# Fitting a minibinder to a sigma-70 region 2 domain

The surface in question is a helical face of an RNA polymerase sigma-70 region 2 domain-containing protein from Eubacteriales, where nonpolar side chains lie beside charged and polar ones. An 83-residue minibinder covers it with its first and third helices. All structures and binding outcomes here are computed predictions, and none comes from an assay.

Target sequence: MKPPLKMLIEKYRNNLYTAAFNVCKNAQDAEDVVQDTFLQYWSQKKEFETEQHIRAWLLRVAINKAKNKNNTFFQAKRVPAGGLYGNPGLPVGGVVRIV

Starting binder: MEWSPEAEEILAFYAEWALDKFLRRSRALAGSLSPEERALYRRARSLMRRLRAARPGSPEYAALIREGLSLIKAIAAFLRRQR

The predicted pose of the binder on its target:
Amino acid sequence: MKPPLKMLIEKYRNNLYTAAFNVCKNAQDAEDVVQDTFLQYWSQKKEFETEQHIRAWLLRVAINKAKNKNNTFFQAKRVPAGGLYGNPGLPVGGVVRIV
Amino acid sequence: MEWSPEAEEILAFYAEWALDKFLRRSRALAGSLSPEERALYRRARSLMRRLRAARPGSPEYAALIREGLSLIKAIAAFLRRQR
């Protein structure tokens, strides 16, 4: 299946941003990761069996890109984790925060 | 820096979508905007208007998309500091 990319942006942008931010701890880097993730999705030619597979692929790519931000020689200044004001913990392995 | 026409369309949609969400948020807080948020709001509104007026495929359109994506990164940093 190949849903409209515009629908995927509307539905998953915030999930991707939060996942990326939890890894790279930098708002501008997380936003850059999200933009690059959607570009990569659009440029690839594979079709997925379900939307859940698309979501998993998007999250995996975003997390990997966020890890690469951490591994560059010129790391951007990191913003410390913002504390306990986010939503209750989710299964993503970290504190989910409202940004 | 040259995008394919298809990549340009996606980035333009993303930029407009993200800027529109910020504009809607800021309008919902009418009268409560800090000077910093008000400046971002004015930039986003002006950029959205220019994007909608520009011809897709033109150098002007590509430049406006880049400005939009950069502004969205600045908005993300601002919203992070508001928490």

Each candidate carries one or more swaps in the binder and is compared with the template, the best design so far.

## Candidate 1

Problem: Threonine goes in place of Ile10, which rests against target Leu5 and Trp42, and glutamine in place of Arg83, a loop residue with no lasting target contact. What happens?

Solution: The modelled interface deteriorates sharply, with no reliable placement for the binder. A hydroxyl may suit this nonpolar patch poorly, though the swaps are not separated.

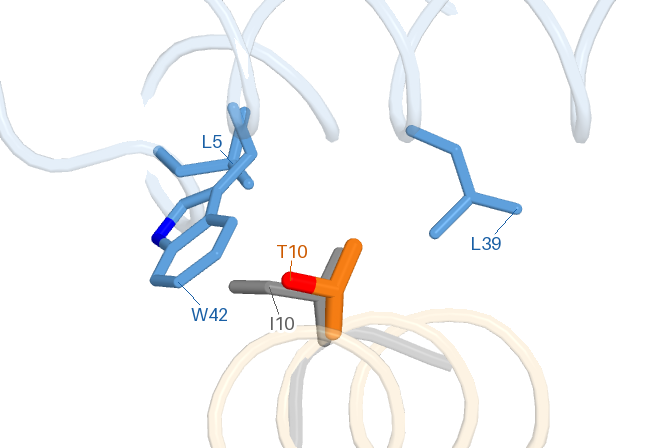
Threonine in place of Ile10, overlaid on the template's pose near target Leu5, Leu39 and Trp42, with the old side chain gray, the new one orange and target residues blue. Dashes in these pictures mark polar contacts in a single prediction; the text counts only contacts that most of the models share.

## Candidate 2

Problem: Binder Tyr14, in helix 1, lies against target Ile9, Arg13, Glu31, Val34, Gln35 and Phe38, and hydrogen-bonds to Arg13 and Glu31. How does histidine fare in its place?

Solution: The swap is predicted to be very harmful, and the binding arrangement becomes uncertain. Histidine's smaller ring probably cannot both cover the nonpolar residues and reach the charged pair.

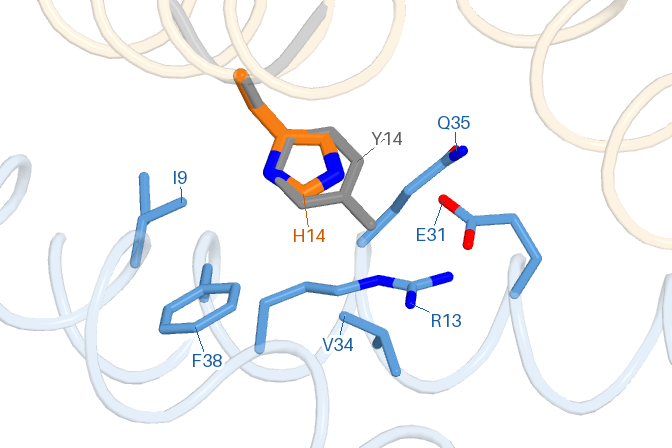
Histidine in place of Tyr14, overlaid on the template's pose among target Ile9, Arg13, Glu31 and Phe38.

## Candidate 3

Problem: What follows from valine in place of Ile10, the neighbor of target Leu5 and Trp42?

Solution: The modelled interface improves, and this becomes the template. Valine keeps both contacts, while the backbone of binder Leu69 gains a hydrogen bond to target Gln35. A smaller side chain that is still nonpolar may let the helices settle better.

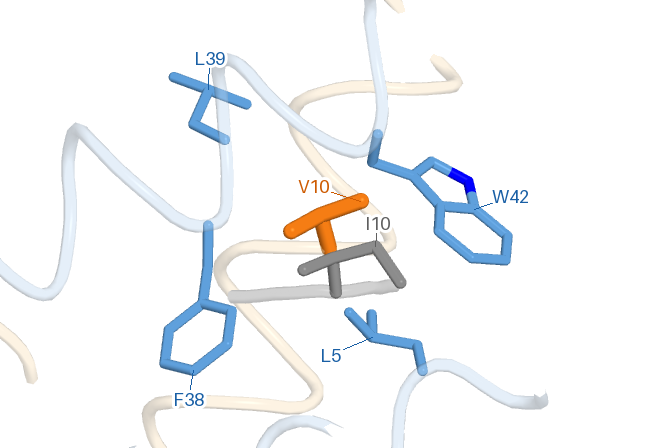
Valine in place of Ile10, beside target Leu5, Phe38 and Trp42.

## Candidate 4

Problem: Arginine goes in place of Val10, which meets target Leu5 and Trp42, and leucine in place of Phe13, which meets target Lys6 and Ile9. How does the design respond?

Solution: The pair is computed to be highly unfavorable, yielding no trustworthy complex. A long, charged side chain in a nonpolar patch is the likelier cause, but leucine may contribute.

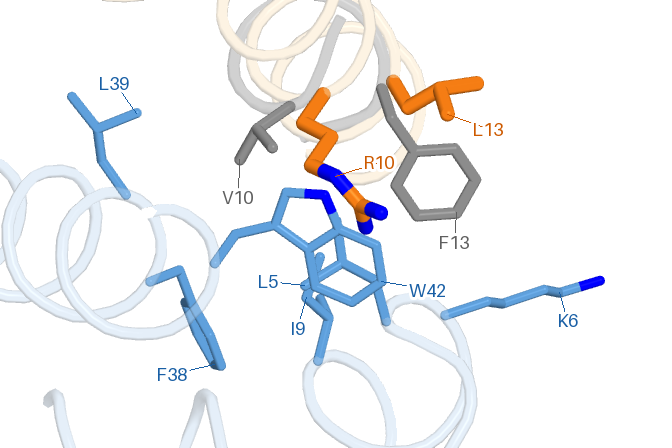
Arginine in place of Val10 and leucine in place of Phe13, overlaid on the template's pose near target Leu5, Ile9 and Trp42.

## Candidate 5

Problem: Asparagine goes in place of both Ala7 and Ala74, which graze target Leu39 and Gln28 respectively. Glutamine goes in place of Ala76, which sits against target Ala27. What is the effect?

Solution: These swaps are predicted to diminish binding greatly, and the model finds no dependable fit. Ala76 has the firmest contact, so crowding there is plausible, though no swap is isolated.

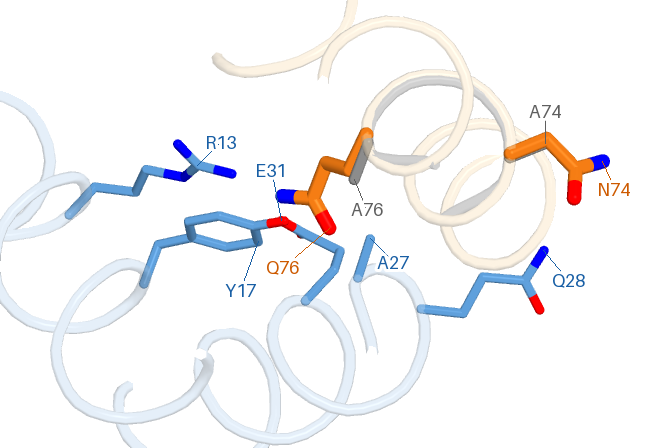
Glutamine in place of Ala76 and asparagine in place of Ala74, overlaid on the template's pose near target Ala27 and Gln28.

## Candidate 6

Problem: Alanine goes in place of Val10, methionine in place of Leu69, and leucine in place of Ala76. The old residues touch target Leu5 and Trp42, Gln35, and Ala27 respectively. What results?

Solution: The modelled interaction gets much weaker, with no well-defined docking. Alanine may underfill its patch, or either helix 3 swap may fit badly.

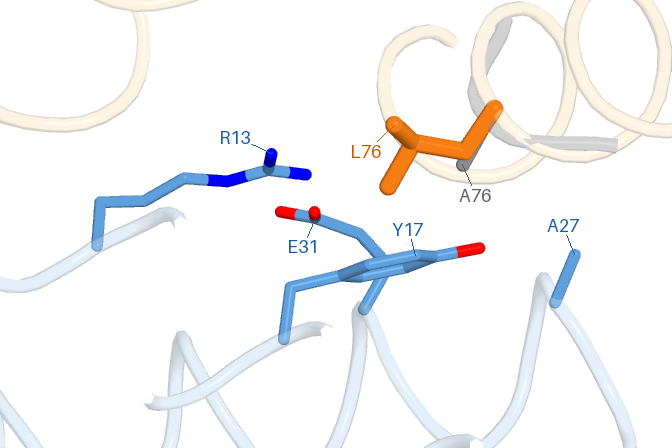
Leucine in place of Ala76, overlaid on the template's pose near target Ala27 and Glu31.

## Candidate 7

Problem: Isoleucine goes in place of Phe13, histidine in place of Lys73, and glutamine in place of Ala76. Phe13 touches target Lys6 and Ile9, and Ala76 touches target Ala27. Lys73 runs along target Gln28, Glu31 and Asp32, forming a salt bridge with Asp32. How does this combination do?

Solution: It is predicted to be very harmful. The binder shifts: Ile13 meets target Leu5 and Lys6, His73 keeps only Gln28, and Gln76 just brushes Arg13 and Glu31. Binder Leu69 loses target Gln35, and binder Arg80 loses target Phe21. The missing salt bridge and added bulk at 76 could both unseat helix 3.

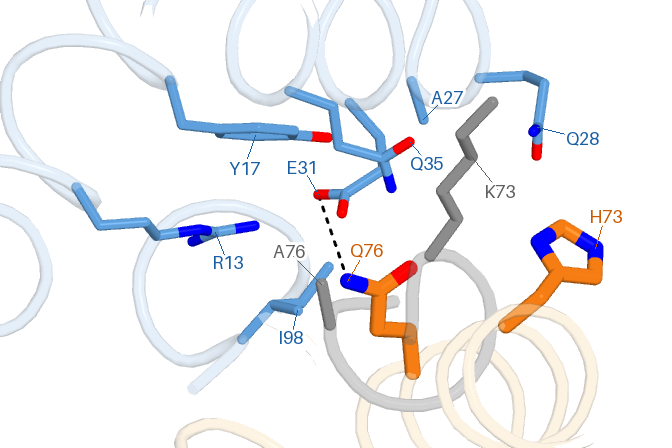
Histidine in place of Lys73 and glutamine in place of Ala76, near target Ala27, Gln28 and Glu31.

## Candidate 8

Problem: Methionine goes in place of Leu11, which touches target Leu39, and arginine in place of both Leu29, which has no stable target contact, and Lys73, the partner of target Asp32. What changes?

Solution: Together they are predicted to boost binding, and all enter the template. Met11 touches target Gln35 as well as Leu39. Arg73 keeps lysine's contacts and adds a hydrogen bond to Gln35, while Arg29 stays clear of the target. Either new contact could explain the gain.

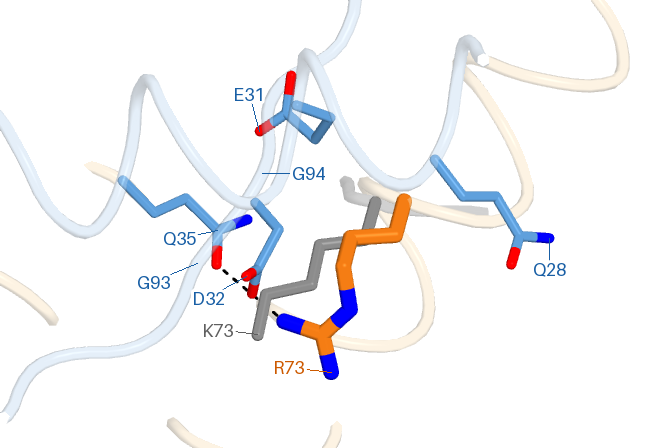
Arginine in place of Lys73, beside target Gln28, Glu31, Asp32 and Gln35.

## Candidate 9

Problem: Leucine goes in place of Ile72, which leans on target Glu31, and tryptophan in place of Arg83, which has no regular partner on the target. Does it matter?

Solution: The pair is predicted to be harmless but no real help, so the template stays. Although the binder shifts, Leu72 still meets Glu31, and Trp83 finds no partner. Similar nonpolar side chains seem interchangeable at 72.

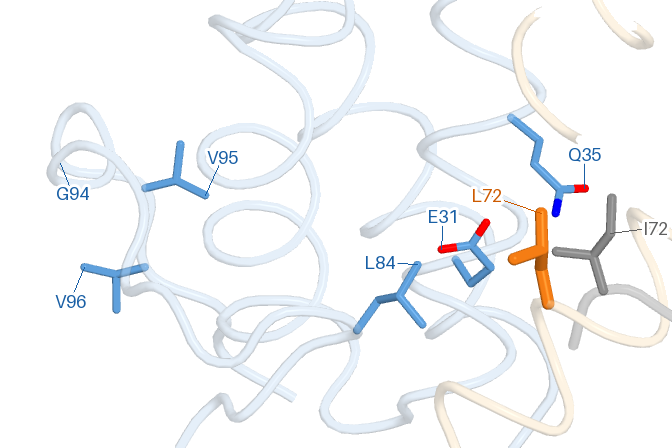
Leucine in place of Ile72, near target Glu31 and Gln35.

## Candidate 10

Problem: Glycine goes in place of Ala7, which skims target Leu39, and tyrosine in place of Trp17, which covers target Ile9, Glu10 and Arg13. What is the outcome?

Solution: The modelled interaction gets stronger, and both swaps are carried forward. Each new residue keeps its predecessor's contacts. Binder Trp3 now lies against target Leu39, while Met11 loses target Gln35. Glycine may make room for Trp3, but tyrosine could equally be responsible for the gain.

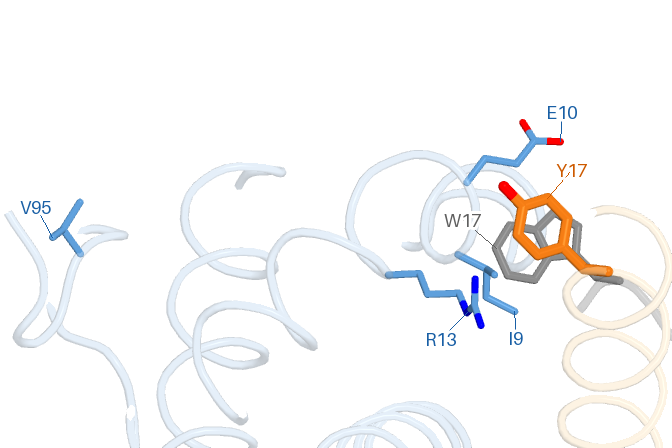
Tyrosine in place of Trp17, beside target Ile9, Glu10 and Arg13.

## Candidate 11

Problem: Tyrosine goes in place of Met11, next to target Leu39, and isoleucine in place of Tyr14, which hydrogen-bonds to target Arg13 and Glu31. How does the interface respond?

Solution: The modelled interface deteriorates severely, leaving the binder's position unresolved. Isoleucine cannot make those hydrogen bonds, which echoes the histidine result, although a ring at 11 may also crowd the site.

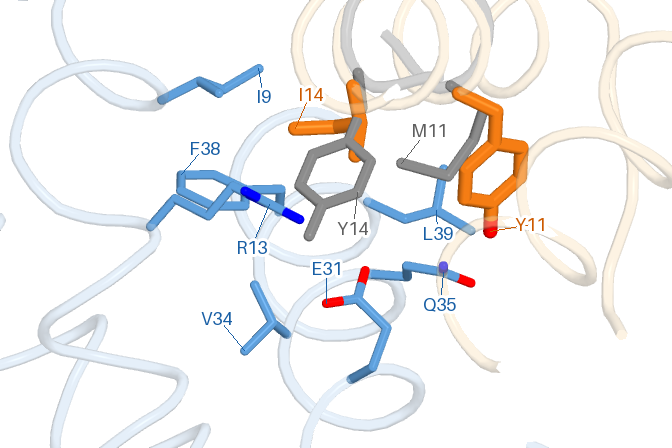
Isoleucine in place of Tyr14 and tyrosine in place of Met11, overlaid on the template's pose near target Arg13, Glu31 and Leu39.

## Candidate 12

Problem: Leucine goes in place of Arg29, which has no settled target contact, and lysine in place of Arg73, which bonds to target Asp32 and Gln35. What does restoring these starting residues do?

Solution: The modelled interaction is about unchanged, and the template keeps both arginines. Lys73 retains the salt bridge without the Gln35 hydrogen bond, Leu29 makes no lasting contact, and binder Trp3 leaves target Leu39. Positive charge at 73 seems to matter more than the extra bond.

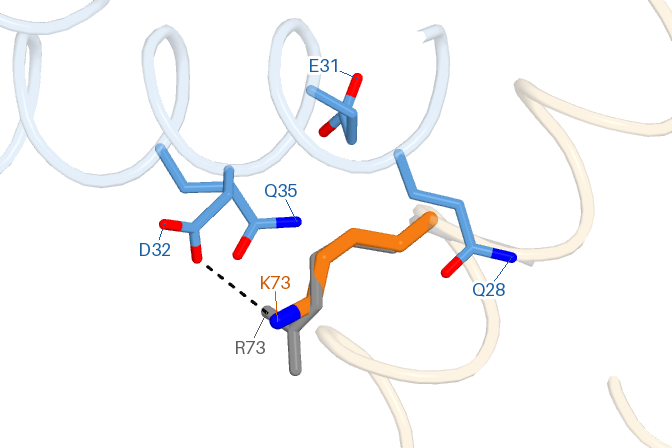
Lysine in place of Arg73, beside target Asp32 and Gln35.

## Candidate 13

Problem: Binder Leu69 rests on target Gln35 and hydrogen-bonds to it through the backbone. What about valine in its place?

Solution: This swap is computed to be strongly unfavorable, and no credible complex emerges. Valine is shorter and branches close to the backbone, so it may lose the packing or disturb helix 3.

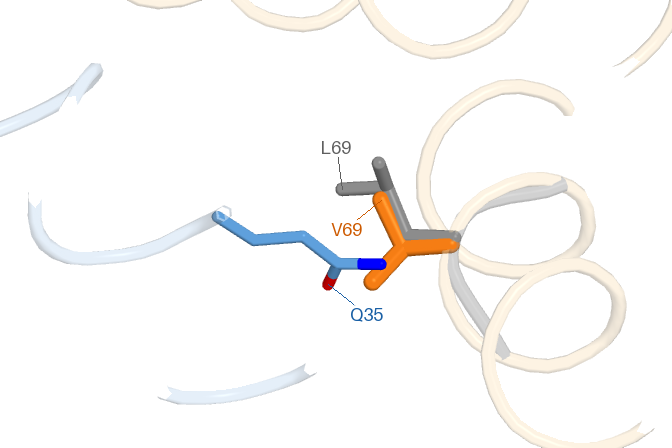
Valine in place of Leu69, overlaid on the template's pose beside target Gln35.

## Candidate 14

Problem: Valine goes in place of Phe13, now touching target Leu5, Lys6 and Ile9, and glutamate in place of Ala74, which grazes target Gln28. How do they fare?

Solution: The swaps are predicted to be helpful, and both join the template. Val13 keeps Leu5 and Lys6 but gives up Ile9, and Glu74 still only grazes Gln28. These contacts do not explain the gain.

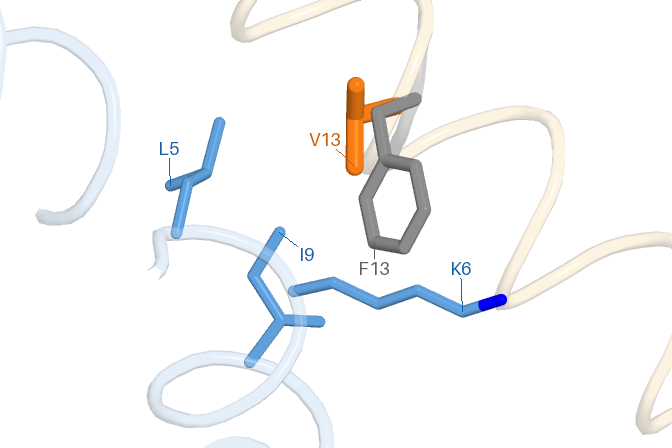
Valine in place of Phe13, near target Leu5, Lys6 and Ile9.

## Candidate 15

Problem: Threonine goes in place of Val13, beside target Leu5 and Lys6, and glutamine in place of Arg73, the salt-bridge partner of target Asp32. What happens?

Solution: The modelled interaction gets far weaker. Thr13 keeps valine's contacts and adds target Ile9. Gln73 still touches target Gln28 and Glu31, but trades the salt bridge for a hydrogen bond to Asp32 and loses Gln35. The missing charge is the likelier cause.

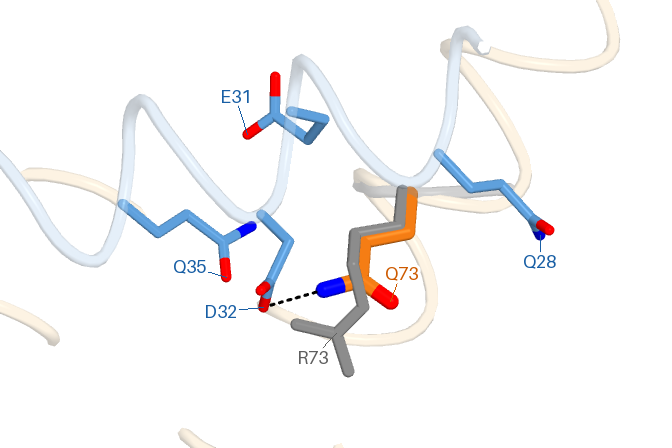
Glutamine in place of Arg73, beside target Gln28, Glu31 and Asp32.

## Candidate 16

Problem: What does glutamine in place of Arg73 do alone, at this position facing target Glu31 and Asp32?

Solution: It is predicted to diminish binding drastically, and the binder has no clear placement. This swap thus suffices for a large loss without threonine at 13, supporting the inference that the acidic patch favors a positive partner.

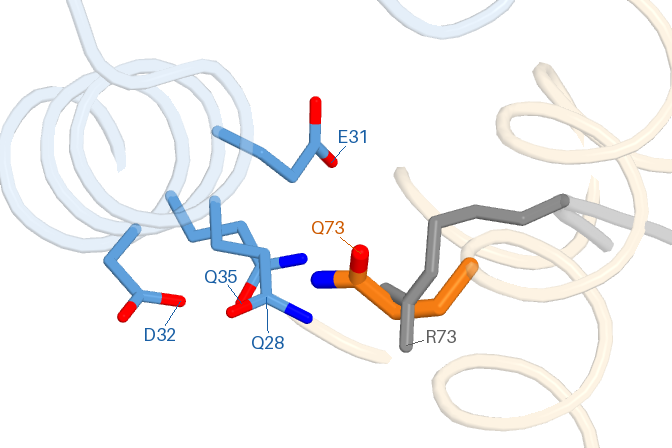
Glutamine in place of Arg73, overlaid on the template's pose near target Glu31, Asp32 and Gln35.

## Candidate 17

Problem: Binder Ala76 now sits against target Ala27 and Glu31. What is the effect of leucine in its place?

Solution: The modelled interface deteriorates greatly. Leu76 touches only Glu31, binder Leu69 loses its hydrogen bond to target Gln35, and binder Arg73 no longer lies against target Asp32. New contacts from binder Met11 to target Gln35 and binder Val13 to target Ile9 do not compensate. The extra bulk probably pries helix 3 away, consistent with the other enlargements here.

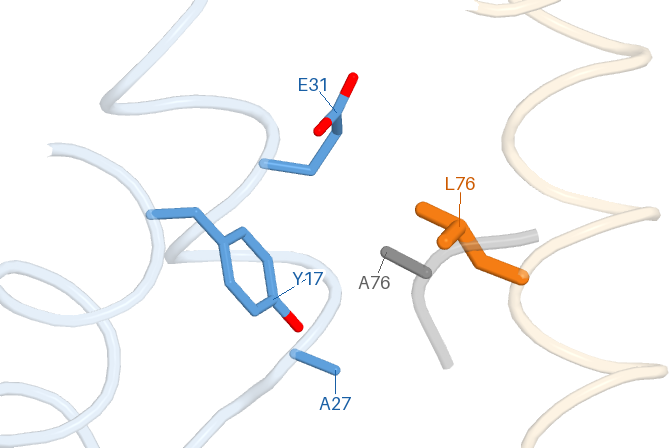
Leucine in place of Ala76, near target Tyr17, Ala27 and Glu31.

## The resulting design

Candidate 14 is the best overall, with a confidently modelled interface that is computed to be far more favorable than the starting one.

Final binder: MEWSPEGEEVMAVYAEYALDKFLRRSRARAGSLSPEERALYRRARSLMRRLRAARPGSPEYAALIREGLSLIREIAAFLRRQR

It carries the swaps to Gly7, Val10, Met11, Val13, Tyr17, Arg29, Arg73 and Glu74.

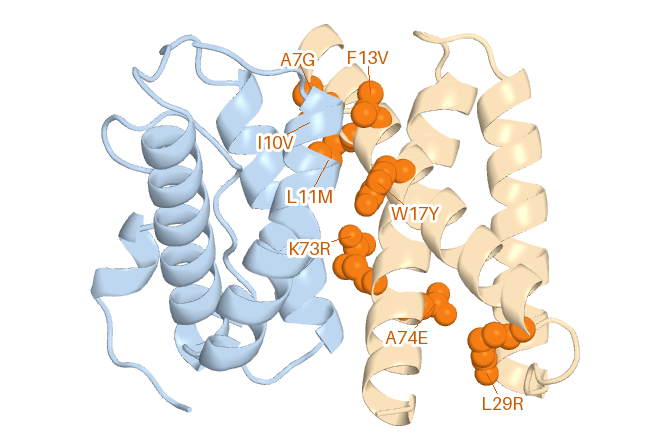
The final complex, with the target pale blue, the binder pale orange and side chains that differ from the start as orange spheres.

## What this target wants

On binder helix 1, the predictions favor tyrosine at 14, whose ring covers nonpolar target residues while its hydroxyl can reach Arg13 and Glu31. They favor compact, nonpolar valine at 10, against target Leu5, Phe38 and Trp42. Binder Met11, Val13 and Tyr17 extend this face, though each arrived with other swaps.

On helix 3, the predictions favor leucine at 69 against target Gln35, isoleucine or leucine at 72, arginine or lysine at 73 opposite target Asp32, and alanine at 76, where room beside target Ala27 appears tight.

They argue against replacing Tyr14, shortening Leu69, removing the charge at 73 or enlarging Ala76. Polar or charged side chains at 10 also look risky, although those appear only in combinations.